# Swapping side chains on a nanobody against a PadR regulator

The target is a PadR family transcriptional regulator from Pseudonocardiales.

Target sequence: MTVQTQAVLHALLADPTAELYGLEIAERTNLLPGSTYPILTRLLEAGWIQDRWEEVDPHDERRPRRRYYRLTEDGAASAREALRKTTKSLAESLPLWNATVEGTS

Starting nanobody, numbered sequentially along the chain: QVQLVETGGGLVQPGGSLRLSCTASGFITPYNLMTWYRQAPGKQRELVAVITGEDGTTNYTDSVRGRFTISRDNTKNMVYLQMNSLKPEDTAVYYCNVPLYNSWGQGTQVTVSS

The predicted pose of the binder on its target:
Amino acid sequence: MTVQTQAVLHALLADPTAELYGLEIAERTNLLPGSTYPILTRLLEAGWIQDRWEEVDPHDERRPRRRYYRLTEDGAASAREALRKTTKSLAESLPLWNATVEGTS
Amino acid sequence: QVQLVETGGGLVQPGGSLRLSCTASGFITPYNLMTWYRQAPGKQRELVAVITGEDGTTNYTDSVRGRFTISRDNTKNMVYLQMNSLKPEDTAVYYCNVPLYNSWGQGTQVTVSS
């Protein structure tokens, strides 16, 4: 799981009941929108998130409609487990964090 | 984005204790990995301790193992470093860090001197 995907999952898990639009996710993760959309697409395809389009007054077209994303219930559980495994592995590898040349890696 | 503020540093005699605090704000979750680093004068910044979010797994560099304890309070988005049996070699600026975002605080000075 990439660092960028981890960042998107953290943004969504900060409030799993909240809906976020793409630019908001990009801002929270400090990612470019072009990096954010492919991640969101993969999460949609995996069933970890779901989307909806903003309801707008048809007579108020001052900006494009926003596409909102949120974790599904199963997606929240999967995201938590994936993040837990990743961070546990990193924490257990502390010597590699300080000295990358002392091993056979 | 995450903002980090370290507090609790000071001057202490060898063998003394200090407790550092790090307040995290912004888009942080209980699942973020949190770390403490330190930088002594003229040396590179080194990792001191790490704590995972959900299960609370901790790890330490060998020079502090058994003397320092990292902990966190996810309800307050705070991370702590309890430092016991302090030695002059522990003198450094201590930084809280969230590695995922490469986010650092301004640091807090710890000085251990007789």
């Amino acid at each position: 799981m990439t660092v960028q995907t981890q960042a998107v999952l953290h943004a969504l898990l900060a409030d799993p009941t909240a809906e976020l639009y793409g630019l908001e996710i990009a801002e929270r993760t400090n990612l470019l929108p072009g990096s954010t959309y492919p991640i969101l697409t993969r999460l949609l395809e995996a069933g970890w998130i779901q989307d909806r389009w903003e309801e707008v007054d048809p007579h108020d077209e001052r900006r494009p409609r926003r596409r909102y994303y949120r974790l599904t219930e199963d997606g929240a559980a999967s995201a938590r487990e994936a993040l837990r495994k990743t961070t546990k592995s990193l924490a257990e590898s502390l010597p590699l964090w300080n000295a990358t040349v002392e091993g056979t890696s | 984005q995450v903002q980090l503020v370290e507090t609790g540093g000071g001057l202490v005699q060898p063998g003394g204790s200090l407790r550092l605090s790090c307040t995290a704000s912004g888009f942080i979750t209980p699942y973020n990995l949190m770390t403490w680093y330190r930088q002594a004068p003229g040396k590179q910044r080194e990792l001191v301790a790490v704590i995972t979010g959900e299960d609370g797994t901790t790890n330490y560099t060998d020079s502090v193992r058994g003397r320092f304890t990292i902990s966190r309070d996810n309800t307050k988005n705070m991370v702590y470093l309890q430092m016991n049996s302090l030695k002059p070699e522990d003198t450094a600026v201590y930084y809280c860090n969230v590695p995922l975002y490469n986010s650092w605080g301004q640091g807090t000075q710890v000085t251990v001197s007789s």

Every structure and outcome here is a computed prediction, and none has been checked at the bench.

## The CDR loops and the target's helices

What does Y31→M do? In the nanobody's CDR1, Y31 rests against target L13, R80 and L83 and hydrogen bonds to R80.

Prediction: The mutant comes out about level, so the starting design remains the current lead. Methionine keeps target R80 and L83, adding R84 and a backbone hydrogen bond to T87. The L13 contact and R80 hydrogen bond go, as does a backbone bond between nanobody Q1 and target R28. Gains and losses may cancel.

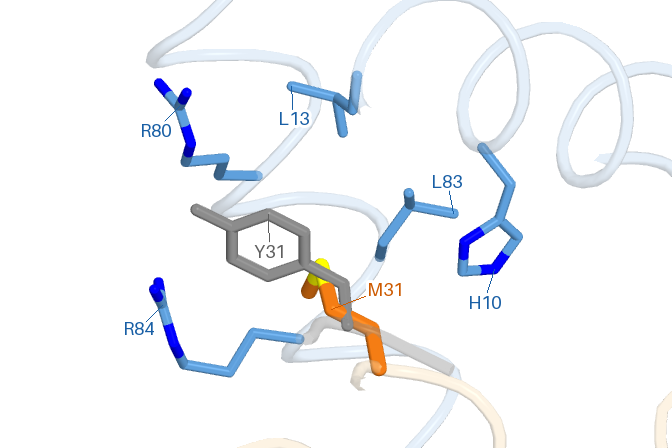
Y31→M beside target L13, R80, L83 and R84, with the old side chain gray, the new one orange and target residues blue. Each close-up shows one of several predicted models, with close polar atoms joined by dashes; the description keeps to bonds found in a majority of the models.

How about F27→Y + L33→F + T35→I + L100→W? Nanobody F27 touches target R28, L33 meets T87, L90, A91 and W97, T35 also meets W97, and L100 lies against V3, Q6 and H10.

Prediction: This one falls behind, with no reliable binding pose. The larger rings at 33 and 100 may crowd the target's helices, but no single swap can be blamed.

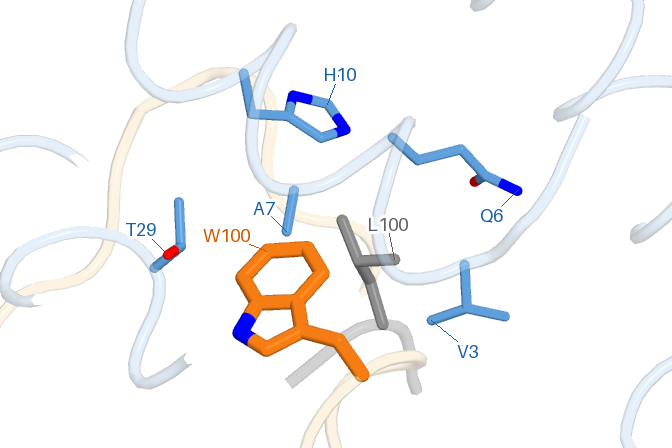
L100→W with target V3, Q6, A7 and H10.

What happens with F27→Y + N32→L + V50→P + T57→I? In CDR1, F27 touches target R28 and N32 touches H10. In CDR2, V50 meets target A91 and L94, while T57 only grazes K88, A91 and E92.

Prediction: The mutant comes out ahead and becomes the current lead, carrying all four swaps forward. Positions 27, 32 and 50 keep their partners, I57 settles against target K88, and nanobody D55 gains a salt bridge to target R84. Isoleucine may suit the greasy stem of lysine, though its contribution is not isolated.

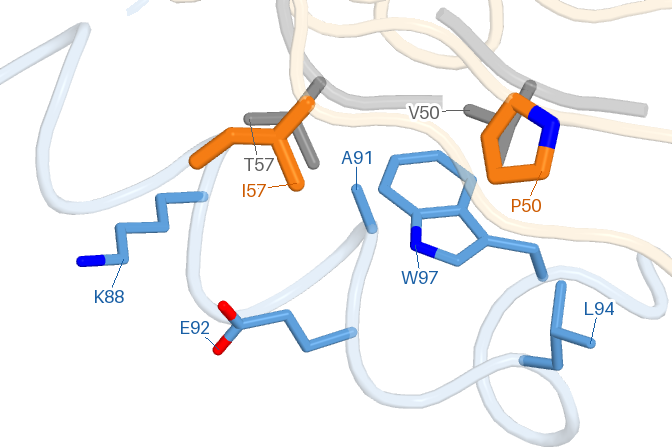
V50→P + T57→I with target K88, A91, E92, L94 and W97.

Where does T29→Y + L32→S + N59→F + L100→H land? Nanobody T29 hydrogen bonds to target H10 and touches L13 and A14. Nanobody L32 and L100 also meet H10, with L100 reaching V3 and Q6. Nanobody N59 bonds to the backbone of target A91 and touches L94.

Prediction: It lands far behind, without a dependable pose. Replacing two hydrogen-bonding side chains while changing much of the packing around H10 may be too disruptive.

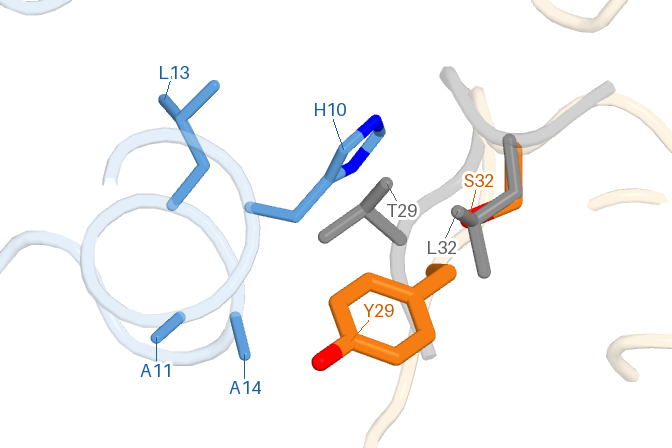
T29→Y + L32→S laid onto the earlier design's pose, near target H10, L13 and A14.

## The edges of the interface

Does I57→L make a difference? The CDR2 isoleucine leans on target K88, and leucine is the same size but branches farther out.

Prediction: The two finish roughly even, and I57 stays. The pose shifts, letting leucine reach target W97 and V101 as well as K88. Nanobody N59 moves its hydrogen bond from the backbone of target A91 to that of L96, and L47 trades target W97 for L96. This looks like an exchange of comparable contacts.

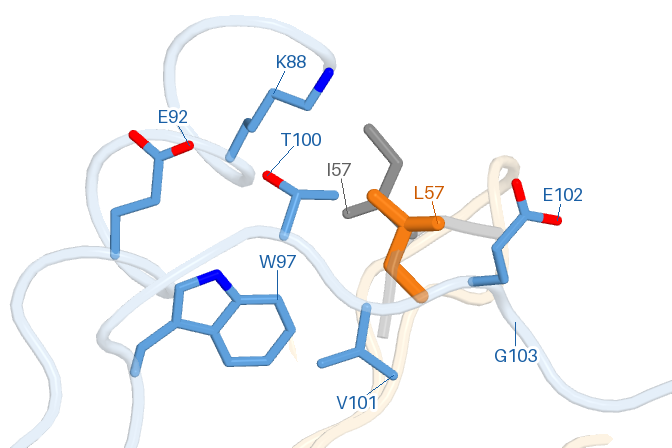
I57→L with target K88, W97 and V101.

What about Y101→S in CDR3? In the current lead, this tyrosine only brushes target A7 and H10.

Prediction: Serine comes out behind. It makes no lasting contact, the pose shifts, and nanobody P99 loses target W97. The ring may help position CDR3 even where it hardly meets the target.

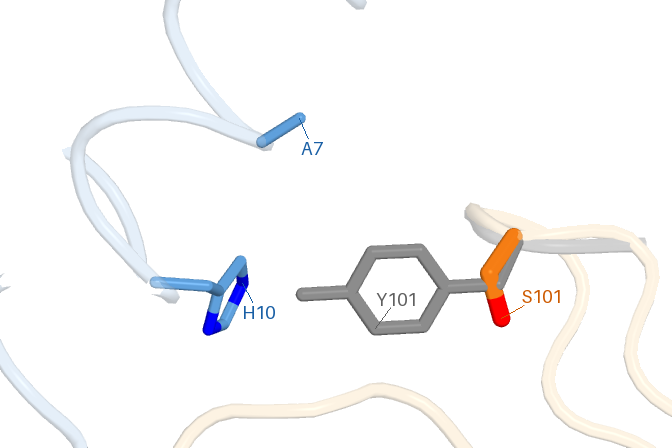
Y101→S with target A7 and H10.

How does Y27→F + I28→Y + L32→Q + N59→W fare? Nanobody Y27 rests on target R28, I28 skims A14, and L32 touches H10. Nanobody N59 bonds to the backbone of target A91 and meets L94.

Prediction: The mutant trails by a wide margin, and its placement is uncertain. Tryptophan may be too bulky for the spot where asparagine reaches the target's backbone, but the other swaps could matter as much.

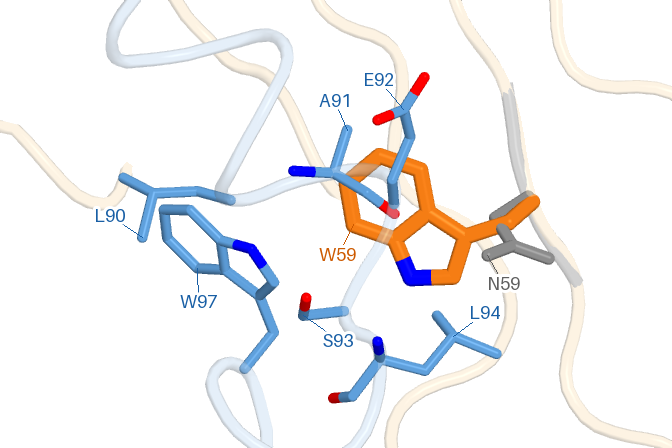
N59→W laid onto the earlier design's pose, near target A91, L94 and W97.

## CDR1 and the helical face

What does L33→A change? This CDR1 leucine sits against target T87, L90 and W97.

Prediction: Alanine comes out far behind, and no convincing pose emerges. Its lone methyl group probably cannot fill the largely hydrophobic space that leucine occupies. With only one swap made, the loss traces to position 33.

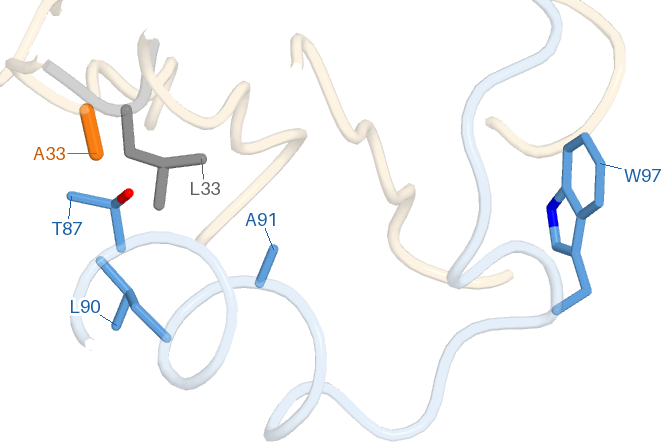
L33→A with target T87, L90, A91 and W97.

And Y31→S? The nanobody's tyrosine lies across target L13, R80 and L83.

Prediction: This mutant ends up behind. Serine only grazes target H10 and T87, and nanobody P99 loses target W97. Since methionine held level in the starting design, the site probably needs a side chain long enough to cover this patch, aromatic or otherwise.

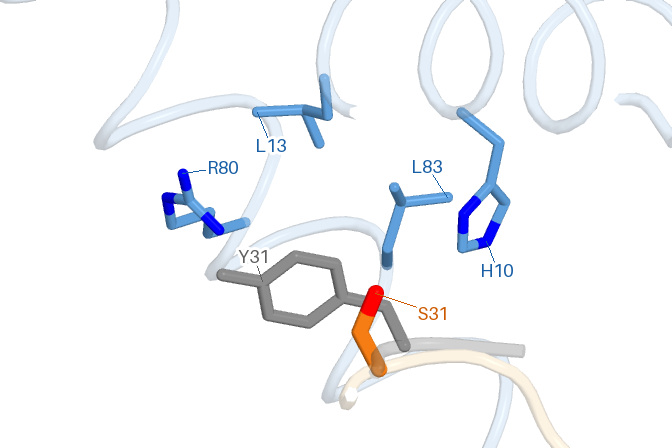
Y31→S with target H10, L13, R80 and L83.

What follows from T29→I? Nanobody T29 hydrogen bonds to target H10 and nestles against H10, L13 and A14.

Prediction: Isoleucine falls behind. It holds no steady contact, and the shifted pose loses the links from nanobody N59, P99 and L100 to target A91, W97 and H10, respectively. Isoleucine branches like threonine but is larger and lacks a hydroxyl, so either bulk or the missing hydrogen bond could be responsible.

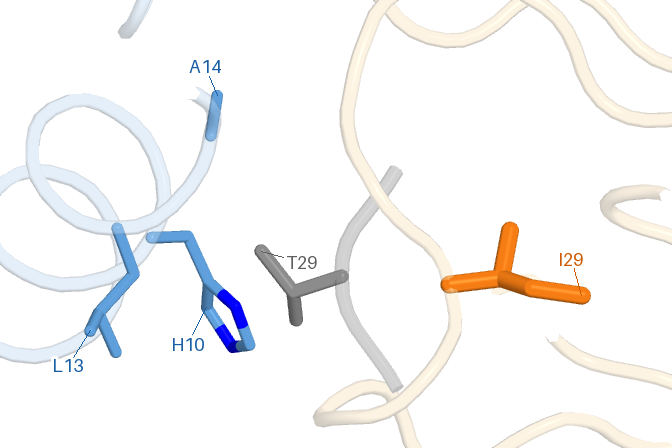
T29→I with target H10, L13 and A14.

How does Y27→F + T29→S + L32→S + P50→V compare? Nanobody Y27 meets target R28, T29 bonds to H10 beside L13 and A14, L32 touches H10, and P50 touches A91 and L94.

Prediction: It finishes far behind, with no trustworthy pose. Serine keeps a hydroxyl at 29, but shrinking both 29 and 32 may leave H10 poorly covered. The combination cannot establish that.

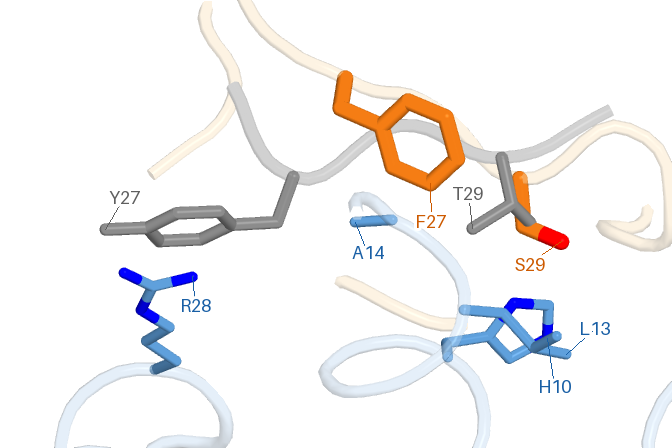
T29→S + Y27→F laid onto the earlier design's pose, near target H10, L13, A14 and R28.

What about L33→H? This puts an imidazole ring where the nanobody's leucine meets target T87, L90 and W97.

Prediction: Histidine drops far behind, and the nanobody cannot be placed with confidence. Together with alanine, this suggests that the site needs leucine's shape and greasiness as well as volume. The earlier phenylalanine mutant fits that reading, though it carried other swaps.

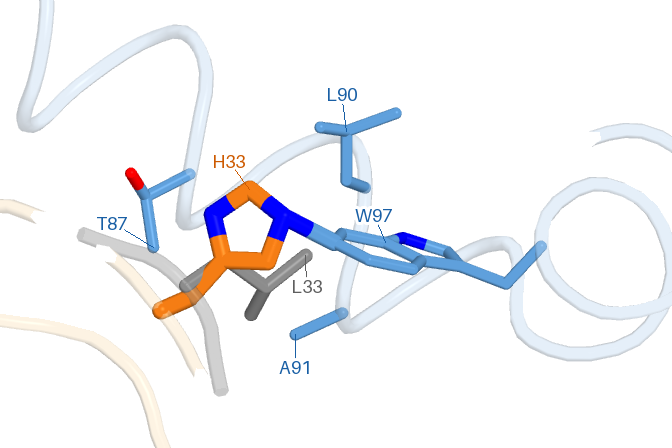
L33→H with target T87, L90, A91 and W97.

## Around the target's R80 to A91 helix

What does D55→Q do? In CDR2, D55 lies against target R84 and forms a salt bridge with it.

Prediction: The result is about even, so D55 stays. Glutamine only skims target R84 and K88. Nanobody Y27 gains target A14 and Y31 gains R84, while P99 loses W97. The bridge seems dispensable, perhaps because neighboring nanobody E54 also pairs with R84 in the current lead.

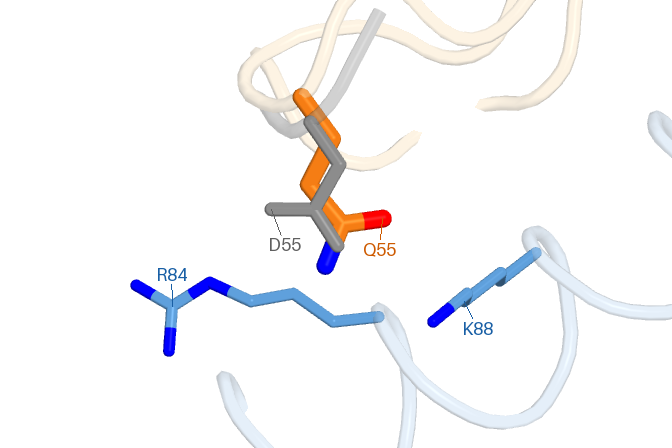
D55→Q with target R84 and K88.

Where does P50→L + D55→Y + P99→Q + Y101→R end up? Nanobody P50 touches target A91 and L94, D55 pairs with R84, P99 rests on W97, and Y101 brushes A7 and H10.

Prediction: Far behind, with no settled pose to inspect. Removing an acid and adding an arginine may suit this arginine-bearing surface poorly, and replacing two prolines could alter the loops. These possibilities cannot be separated here.

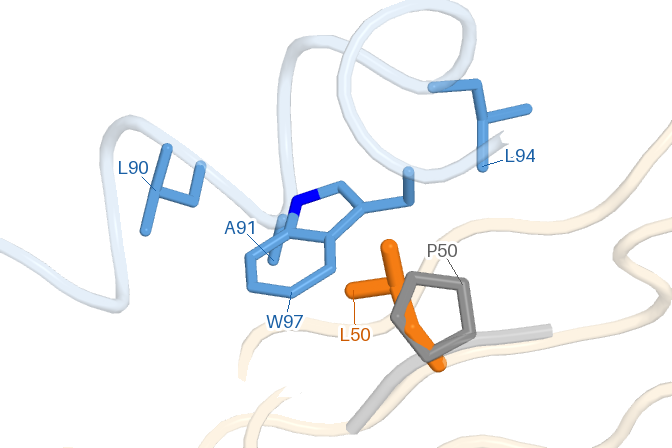
P50→L laid onto the earlier design's pose, near target L90, A91, L94 and W97.

What if P50→V restores the starting residue? The nanobody's proline contacts target A91 and L94.

Prediction: Neither pulls ahead, and proline stays. Valine keeps target A91 and touches W97 in place of L94. Either compact nonpolar residue appears adequate, suggesting that proline was not the main source of the earlier four-swap gain.

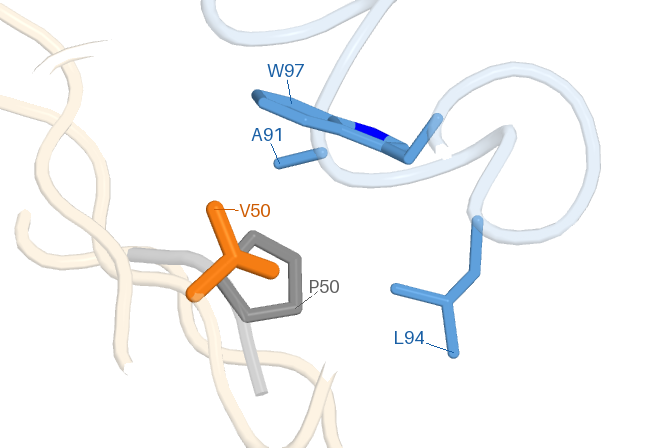
P50→V with target A91, L94 and W97.

How does Y31→P turn out? The CDR1 tyrosine covers target L13, R80 and L83.

Prediction: Proline comes out far behind and yields no reliable pose. Like serine, it lacks the reach of tyrosine or methionine. It also restricts the backbone and removes an amide hydrogen, which may explain the larger loss.

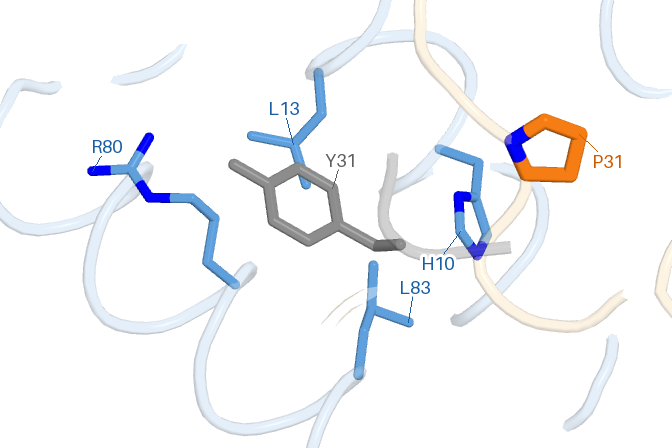
Y31→P laid onto the earlier design's pose, near target L13, R80 and L83.

Does E54→D matter? The CDR2 glutamate forms a salt bridge with target R84, and aspartate carries the same charge on a shorter arm.

Prediction: Aspartate comes out ahead and joins the current lead. The bridge survives as the pose shifts. Nanobody Y31 gains target R84 and a backbone hydrogen bond to T87, and L33 gains A91. Nanobody L47, P50 and D55 lose their packing against target W97, A91 and R84, respectively. The shorter acid may let CDR1 sit more snugly on the helix.

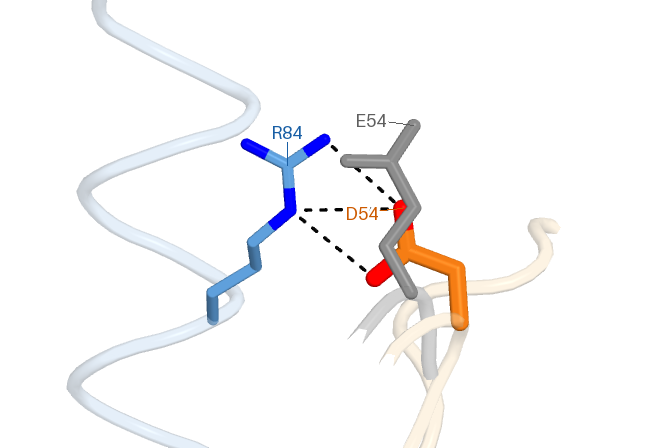
E54→D with target R84.

## Beside target R28 and T87

What comes of Y27→D? The CDR1 ring lies against the positively charged target R28.

Prediction: It is roughly a tie, and Y27 stays. Aspartate forms a salt bridge with R28 and touches target A11, while nanobody Q1 gains a hydrogen bond to the backbone of target E27. The charge pair may only repay the cost of losing the ring and pulling water away from the acid.

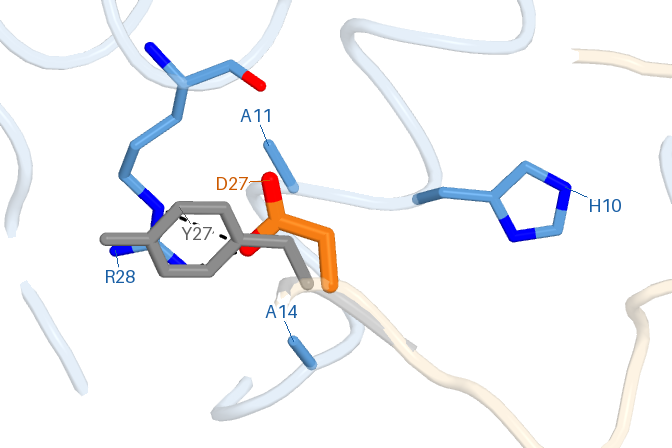
Y27→D with target A11 and R28.

And what does T52→G do? This CDR2 threonine rests against target T87.

Prediction: Glycine comes out ahead, and the mutant becomes the current lead. Position 52 now hardly reaches T87 and nothing new forms, so the contacts do not explain the gain. Glycine might relieve crowding or let the loop bend more comfortably.

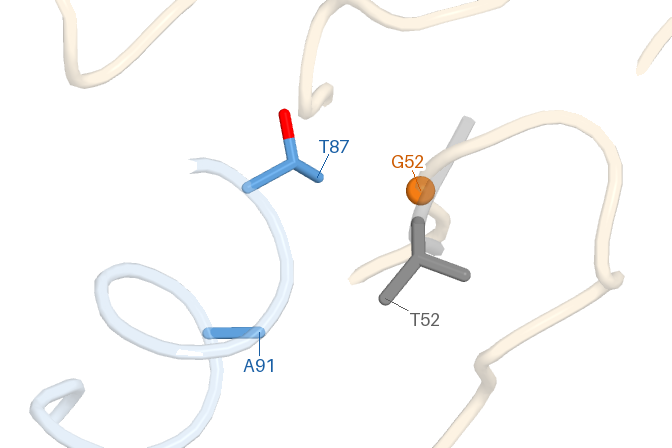
T52→G with target T87 and A91.

## The whole interface

The best design carries F27→Y + N32→L + V50→P + T52→G + E54→D + T57→I. It comes out far ahead of the start in the prediction, with moderate confidence in its modelled interface.

Final nanobody: QVQLVETGGGLVQPGGSLRLSCTASGYITPYLLMTWYRQAPGKQRELVAPIGGDDGITNYTDSVRGRFTISRDNTKNMVYLQMNSLKPEDTAVYYCNVPLYNSWGQGTQVTVSS

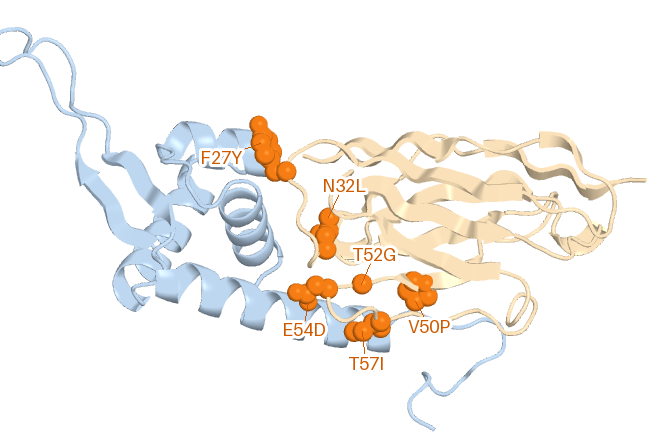
The final complex, with the target pale blue, the nanobody pale orange and side chains that differ from the start as orange spheres.

The predictions favor a binder anchored through CDR1. Position 33 prefers leucine against target T87, L90 and A91. Position 31 needs a large side chain, tyrosine or methionine, over target R80 and L83. Position 29 suits a small hydrogen-bonding threonine at target H10, with nanobody L32 alongside.

In CDR2, they favor aspartate at 54 paired with target R84, and glycine at 52. In CDR3, tyrosine at 101 is worth keeping despite its light contact. There is more freedom at 27 (tyrosine or aspartate), 50 (proline or valine), 55 (aspartate or glutamine) and 57 (isoleucine or leucine).

They disfavor alanine or histidine at 33, serine or proline at 31, isoleucine at 29 and serine at 101. An extra salt bridge is no guarantee of better predicted binding, and changing several side chains around target H10 at once is risky.